# Nanobody mutations at the surface of a HicA toxin

The target was a HicA family toxin from a type II toxin-antitoxin system of Bacteroidota, possibly a single domain of the protein. Its binding site combined loops rich in aromatic residues, neighbouring strands and a polar helical face.

Target sequence: MFKYTANNLKKLETLLHEAGYIVRYEKGHFVSGYCVLEQKRVIVVNKYFEAESRINSLLEIMNQLPINEEELSEASRTFLAHNHLQTVKA

Starting nanobody (VHH), 118 residues: EVQLVESGGGLVQAGGSLRLSCAASGFTFSDYNFGWYRQAPGKQRVVVASISNRGLPNYPDSVKGRFTISRDNAKNTVYLQMNSLKPEDTAVYYCAKQPPSNVFDVHWGQGTQVTVSS

Predicted structure:
Amino acid sequence: MFKYTANNLKKLETLLHEAGYIVRYEKGHFVSGYCVLEQKRVIVVNKYFEAESRINSLLEIMNQLPINEEELSEASRTFLAHNHLQTVKA
Amino acid sequence: EVQLVESGGGLVQAGGSLRLSCAASGFTFSDYNFGWYRQAPGKQRVVVASISNRGLPNYPDSVKGRFTISRDNAKNTVYLQMNSLKPEDTAVYYCAKQPPSNVFDVHWGQGTQVTVSS
């Protein structure tokens, strides 16, 4: 079962950065999601939500974005396998 | 044309409950994320609940445990159940949609007034 910890949040952020996504935390008038800004692939997380909700947002967004697992570090691939997380193939 | 129409607002005593509805039309409802936002006089509009196109809800701590967002894709409607209302919850409440592919492409409803008296 996936644990909602600060360490796991960091591992998700690292994995997404390895996959070529920029994760930004912003306050604003939006639900957390994805966009392309200045040709960069950006995941924007609304800072009005706390850590557990931020993790849930990243997990959901990750399941909608292409990720090439061969470009991930061994640590990130182990993280996916350990937590039974699936990715959308690039 | 795209429309979001909020209803269910009104005057309620502190500790009471209200259920807001957001009726949507003019687009494929199930493709979109939705949020409820509120704006008190002289304050900025802020998110109080969100629900993704897959049904994942999120809440800020200020309303967590008191507010519940839900969606009914068959009725093209988003709901906000508000319990244990406090005077500080007094605001105009707005429904908004955004596509998962562009977090900043937000379309707003006209709002419904919620007034919580002490």

All structures and outcomes here were computed rather than measured, and real binding may differ. Residues are numbered sequentially along each chain, not by an antibody scheme. Each variant was made from, and compared with, the best design up to that point, called the baseline.

## The CDRs across the target's loop, strands and helix

The thing to know about F34L, N53S and Q98L is that together they were predicted to weaken the interaction greatly. In the baseline, Q98 in CDR3 lay against target F30 and V31 and hydrogen-bonded to the V31 backbone. N53 in CDR2 hydrogen-bonded to target Q64, and F34 in CDR1 grazed V31. A leucine side chain cannot hydrogen-bond and serine has less reach than asparagine, so both bonds may have been lost, but the variant could not be placed reliably on the target.

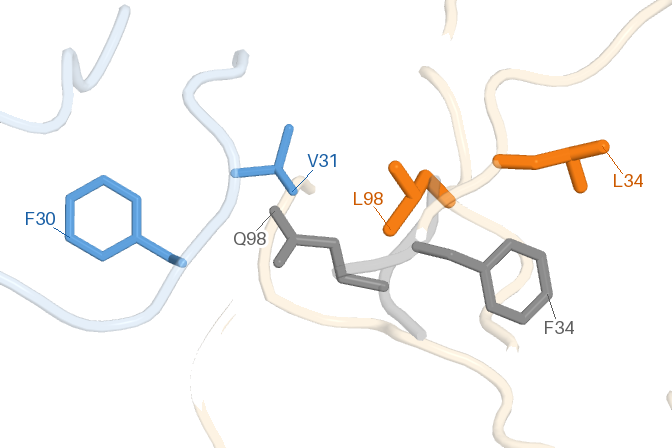
Binder Q98L and F34L near target F30 and V31, with old side chains in gray, new ones in orange and target residues in blue. Each close-up shows one of several predicted models, with close polar atoms joined by dashes; the text counts only contacts that most of the models share.

The variant carrying S50I, S52H and N53H was assessed next, and its modelled binding was far weaker than the baseline's. These CDR2 positions had held compact side chains: S50 rested on target V31, while S52 and N53 hydrogen-bonded to target E60 and Q64. No dependable complex emerged. All three replacements were bulkier, which made crowding a plausible cause.

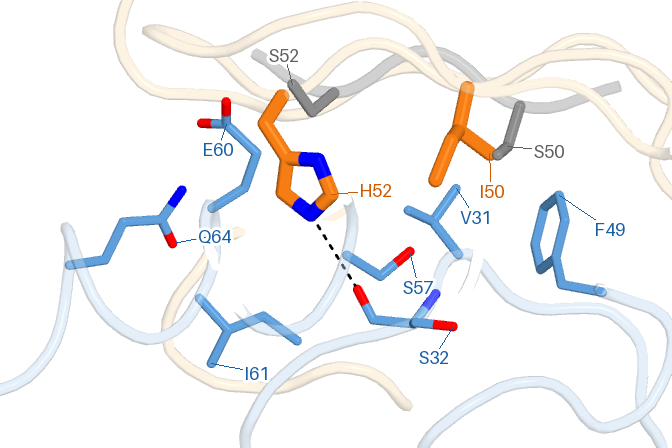
Binder S52H and S50I with target V31, S32, F49, S57, E60, I61 and Q64.

The CDR3 variant with S101V and F104V lost much of its predicted affinity. Binder F104 had nestled against target F30, C35 and V44, whereas S101 only brushed target Y34 and C35. The new binding mode was uncertain. Valine probably could not cover that hydrophobic patch as a phenyl ring did, although neither mutation was tested alone.

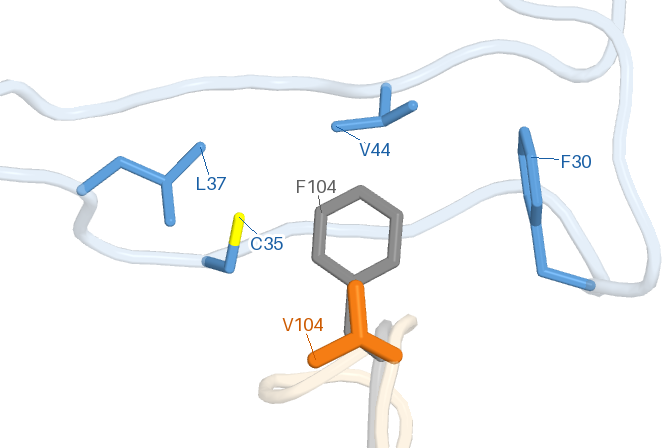
Binder F104V beside target F30, C35, L37 and V44.

Together, N33S, S52D and Y59N were expected to weaken the interaction severely. N33 in CDR1 had made marginal contact with target S32, as had Y59 in CDR2 with target F49 and S53. Binder S52 had hydrogen-bonded to target E60, so aspartate there would bring two negative charges together. Repulsion remained an inference, since the variant had no trustworthy placement.

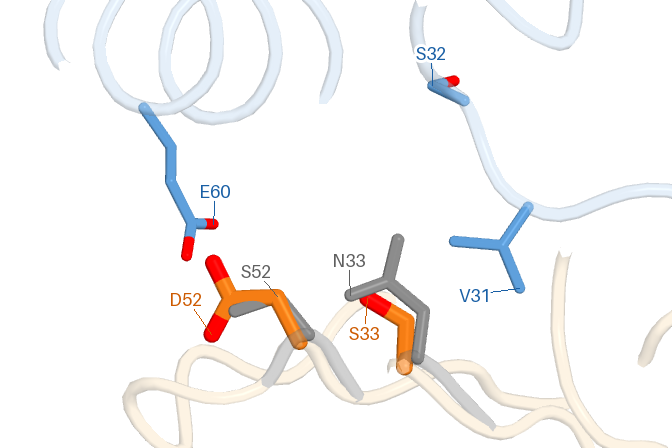
Binder N33S and S52D, laid onto the baseline pose, with target V31, S32 and E60.

## CDR3 and its surroundings

For the S101Y variant, computed binding was on par with the baseline's. Tyrosine, like serine, only skimmed target Y34 and C35, so the added ring apparently found little to pack against. The mutation was not kept.

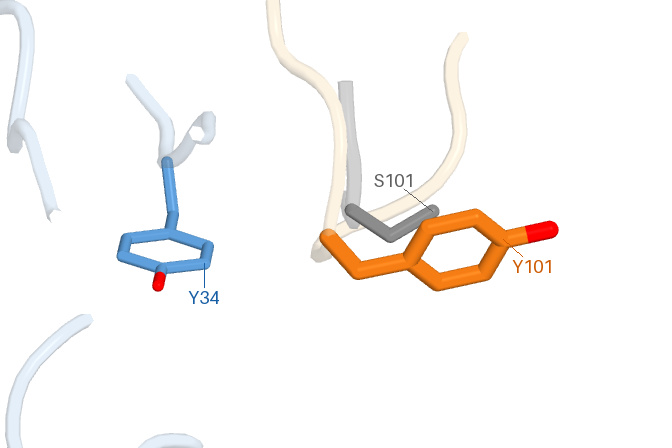
Binder S101Y next to target Y34.

The P100A variant kept its predicted affinity. Proline and alanine both made glancing contact with target Y34 and Q64, suggesting that CDR3 did not depend on the rigid proline ring here. The starting design remained the baseline.

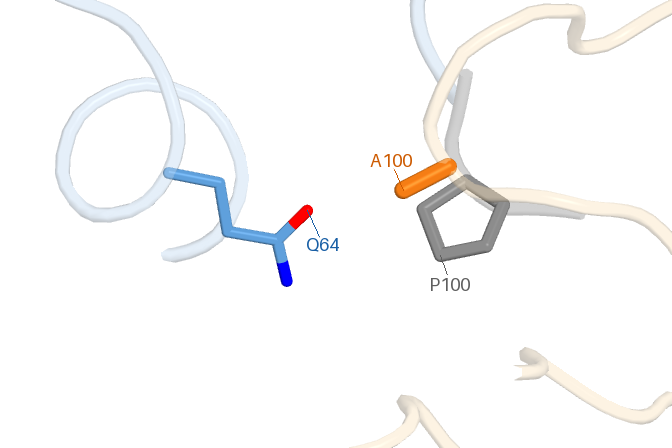
Binder P100A next to target Q64.

The main point about N33D with V106Y is that the pair sharply weakened the modelled interaction. Both positions had been peripheral, with binder N33 near target S32 and binder V106 near target H29. The variant had no well-defined bound position, and those faint contacts did not explain so large a loss.

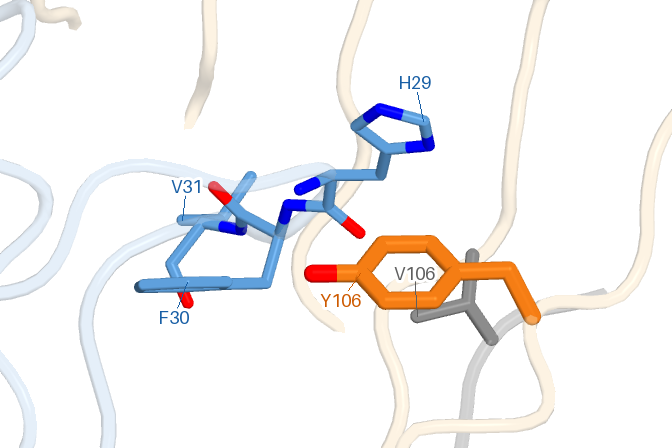
Binder V106Y, laid onto the baseline pose, with target H29, F30 and V31.

When N53T and V103P were assessed together, predicted binding was weaker than the baseline's. V103 in CDR3 had lain across target F30, S32, G33, Y34, C35 and V44, with a main-chain hydrogen bond to the Y34 backbone. Proline lacks an amide hydrogen and restricts the backbone, so it may have disturbed this pairing, while N53T may have cost the bond to target Q64. The complex was too uncertain to tell.

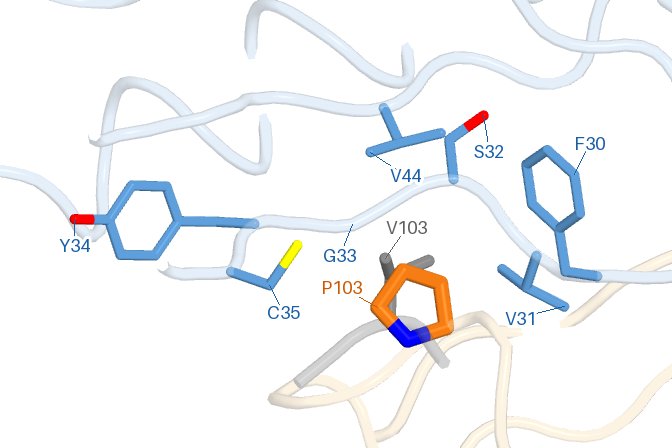
Binder V103P with target F30 through C35 and V44.

## CDR2, CDR3 and the target's aromatic residues

The N58S variant lost affinity in the prediction. N58 in CDR2 had leaned on target F49 and S53 and hydrogen-bonded to target S57. This mutation alone left the binder without a reliable pose, perhaps because serine was too short to reach both the loop and the helix.

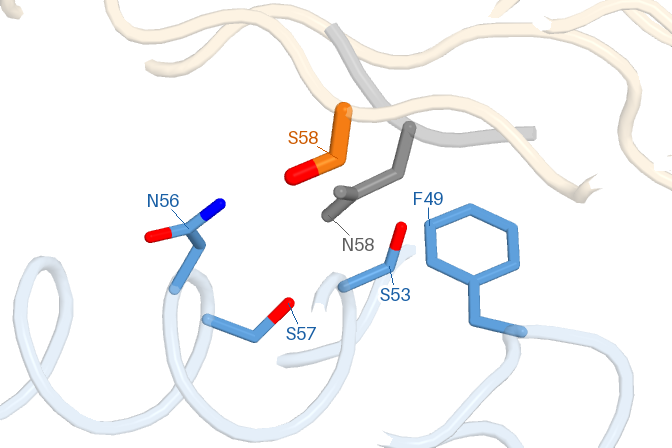
Binder N58S with target F49, S53, N56 and S57.

The combination of S52T and F104L was predicted to weaken the interaction. No convincing complex was obtained. Threonine retained a hydroxyl like the one binder S52 had offered to target E60, whereas leucine removed the ring that had covered target F30, C35 and V44. Chemistry and the earlier variant containing F104V made F104L the likelier cause, without isolating it.

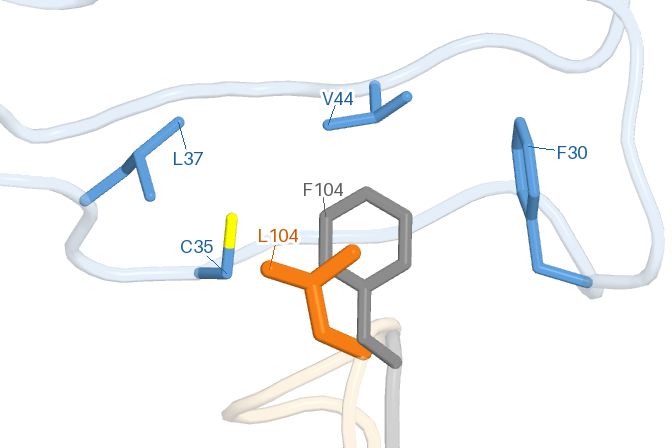
Binder F104L beside target F30, C35, L37 and V44.

Next came Q98Y, whose computed binding was stronger than the baseline's. Tyrosine stayed against target V31 but gave up glutamine's hydrogen bond to that backbone and its contact with target F30. Elsewhere, binder N33 gained a hydrogen bond to target Q64, and framework Q44 gained one to target H29. Framework Y37 traded its contacts with target H29 and F30, including a bond to the F30 backbone, for packing on V31. The benefit may therefore have come from a resettling of the wider interface. This variant became the baseline.

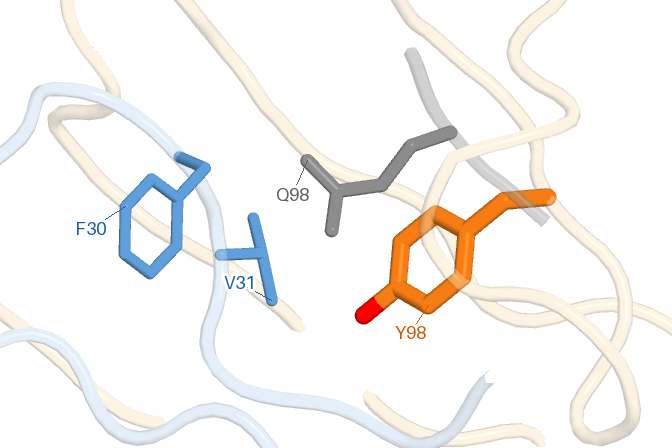
Binder Q98Y with target F30 and V31.

## CDR2 between target V31 and the helix

The variant with S52T, L56I and Y59S gained predicted affinity. Binder T52 preserved the hydrogen bond and packing with target E60, and I56 touched E60 as leucine had. Binder Y59 had by then formed a backbone hydrogen bond to target S53, but S59 only grazed S53 and F49. Binder R54 picked up contact with target N63. The beta-branched threonine and isoleucine may have steadied CDR2, though no single mutation could be credited. All three were carried forward.

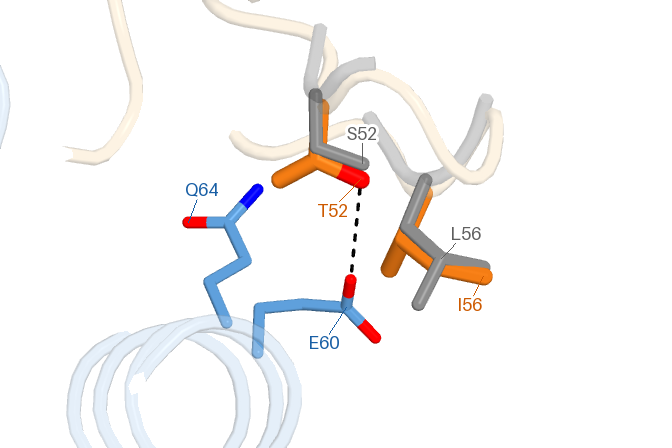
Binder S52T and L56I with target E60 and Q64.

The thing to note about N33L with S50M is that the pair greatly weakened the computed interaction. Leucine could not make the hydrogen bond from binder N33 to target Q64 and found no lasting contact in its place. Binder M50 still met target V31, as serine had, but may have been too large for the space. Either change could have contributed.

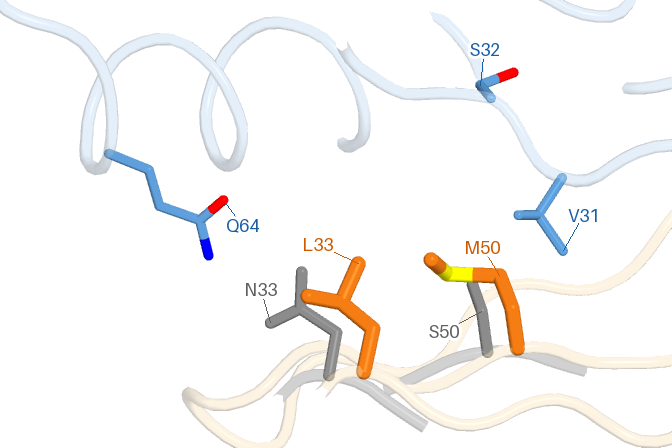
Binder S50M and N33L with target V31, S32 and Q64.

For the variant with S50A and Y98I, modelled binding was stronger than the baseline's. Both new side chains remained against target V31. Binder Y37 gained a hydrogen bond to the V31 backbone, and binder R54 gained one to target N63. Smaller, wholly nonpolar groups plausibly fitted more snugly around the valine. Leucine at 98 had appeared in a poorly performing combination, however, so shape or the accompanying mutations probably mattered too. Both mutations entered the baseline.

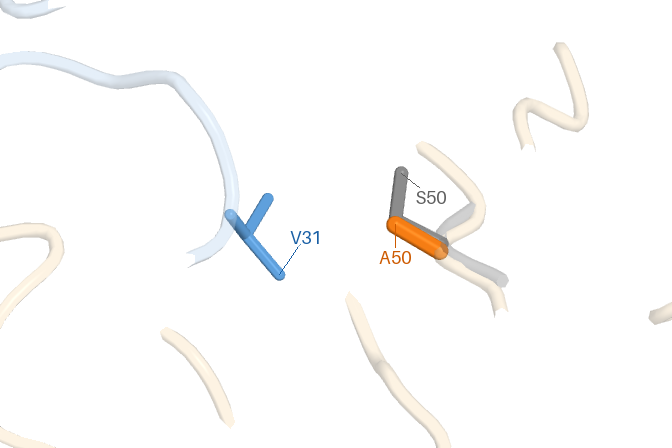
Binder S50A next to target V31.

The R54Y variant was predicted to lose affinity. Binder R54 had formed a salt bridge with target E60 and had both touched and hydrogen-bonded to target N63. Tyrosine merely rested on E60, and a separate salt bridge between framework K64 and target E50 also disappeared. A long, positive side chain seemed better suited to this acidic spot than a neutral ring, and arginine was retained.

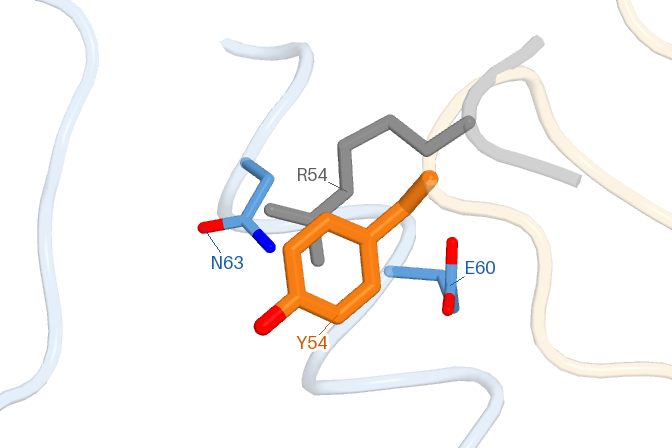
Binder R54Y with target E60 and N63.

Taken together, N58Q and N102I were expected to weaken the interaction greatly. Binder N58 had sat against target F49 while hydrogen-bonding to S57 and to both the side chain and backbone of S53. N102 in CDR3 had only brushed target Y34 and C35. Glutamine's extra methylene may have misaligned the bonds at 58, but without a credible pose an effect of N102I could not be excluded.

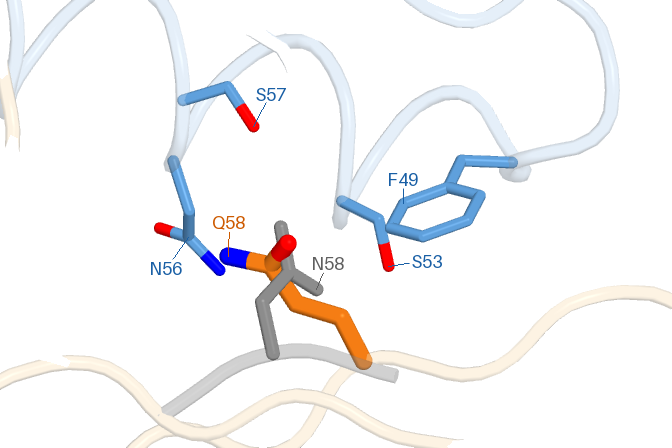
Binder N58Q with target F49, S53, N56 and S57.

## The whole interface

The best design overall was the baseline established by S50A and Y98I. It differed from the start by S50A, S52T, L56I, Y59S and Q98I, had a confidently modelled interface and was predicted to bind far better.

Final sequence: EVQLVESGGGLVQAGGSLRLSCAASGFTFSDYNFGWYRQAPGKQRVVVAAITNRGIPNSPDSVKGRFTISRDNAKNTVYLQMNSLKPEDTAVYYCAKIPPSNVFDVHWGQGTQVTVSS

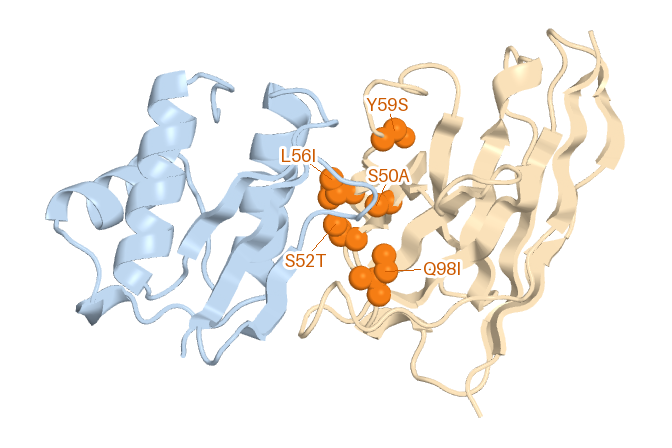
The final complex, with the target in pale blue, the binder in pale orange and side chains that differ from the start as orange spheres.

On the target's loops and strands, the predictions favored fitted nonpolar side chains. Binder A50 and I98 met target V31, and aromatic F104 covered target F30, C35 and V44. Binder V103 paired its backbone with target Y34. The framework contributed too: Y37 engaged target V31, Q44, V46 and V47 gathered around target H29, P60 and D61 met target F49, and K64 formed a salt bridge with target E50.

Along the helix, they favored polar groups of suitable reach. These were asparagines at binder 33 and 53 for target Q64, a small hydroxyl side chain at 52 for E60, arginine at 54 for E60 and N63, and asparagine at 58 for S53 and S57. Binder positions 100 and 101 each tolerated the mutation tried alone there, without benefit.

Single mutations argued against shortening binder N58 or replacing R54 with tyrosine. With less certainty, because the mutations came in groups, the predictions also disfavored bulk at 50, a large or acidic residue at 52, a longer side chain at 58, proline at 103, loss of the ring at 104 and replacement of the asparagines facing target Q64.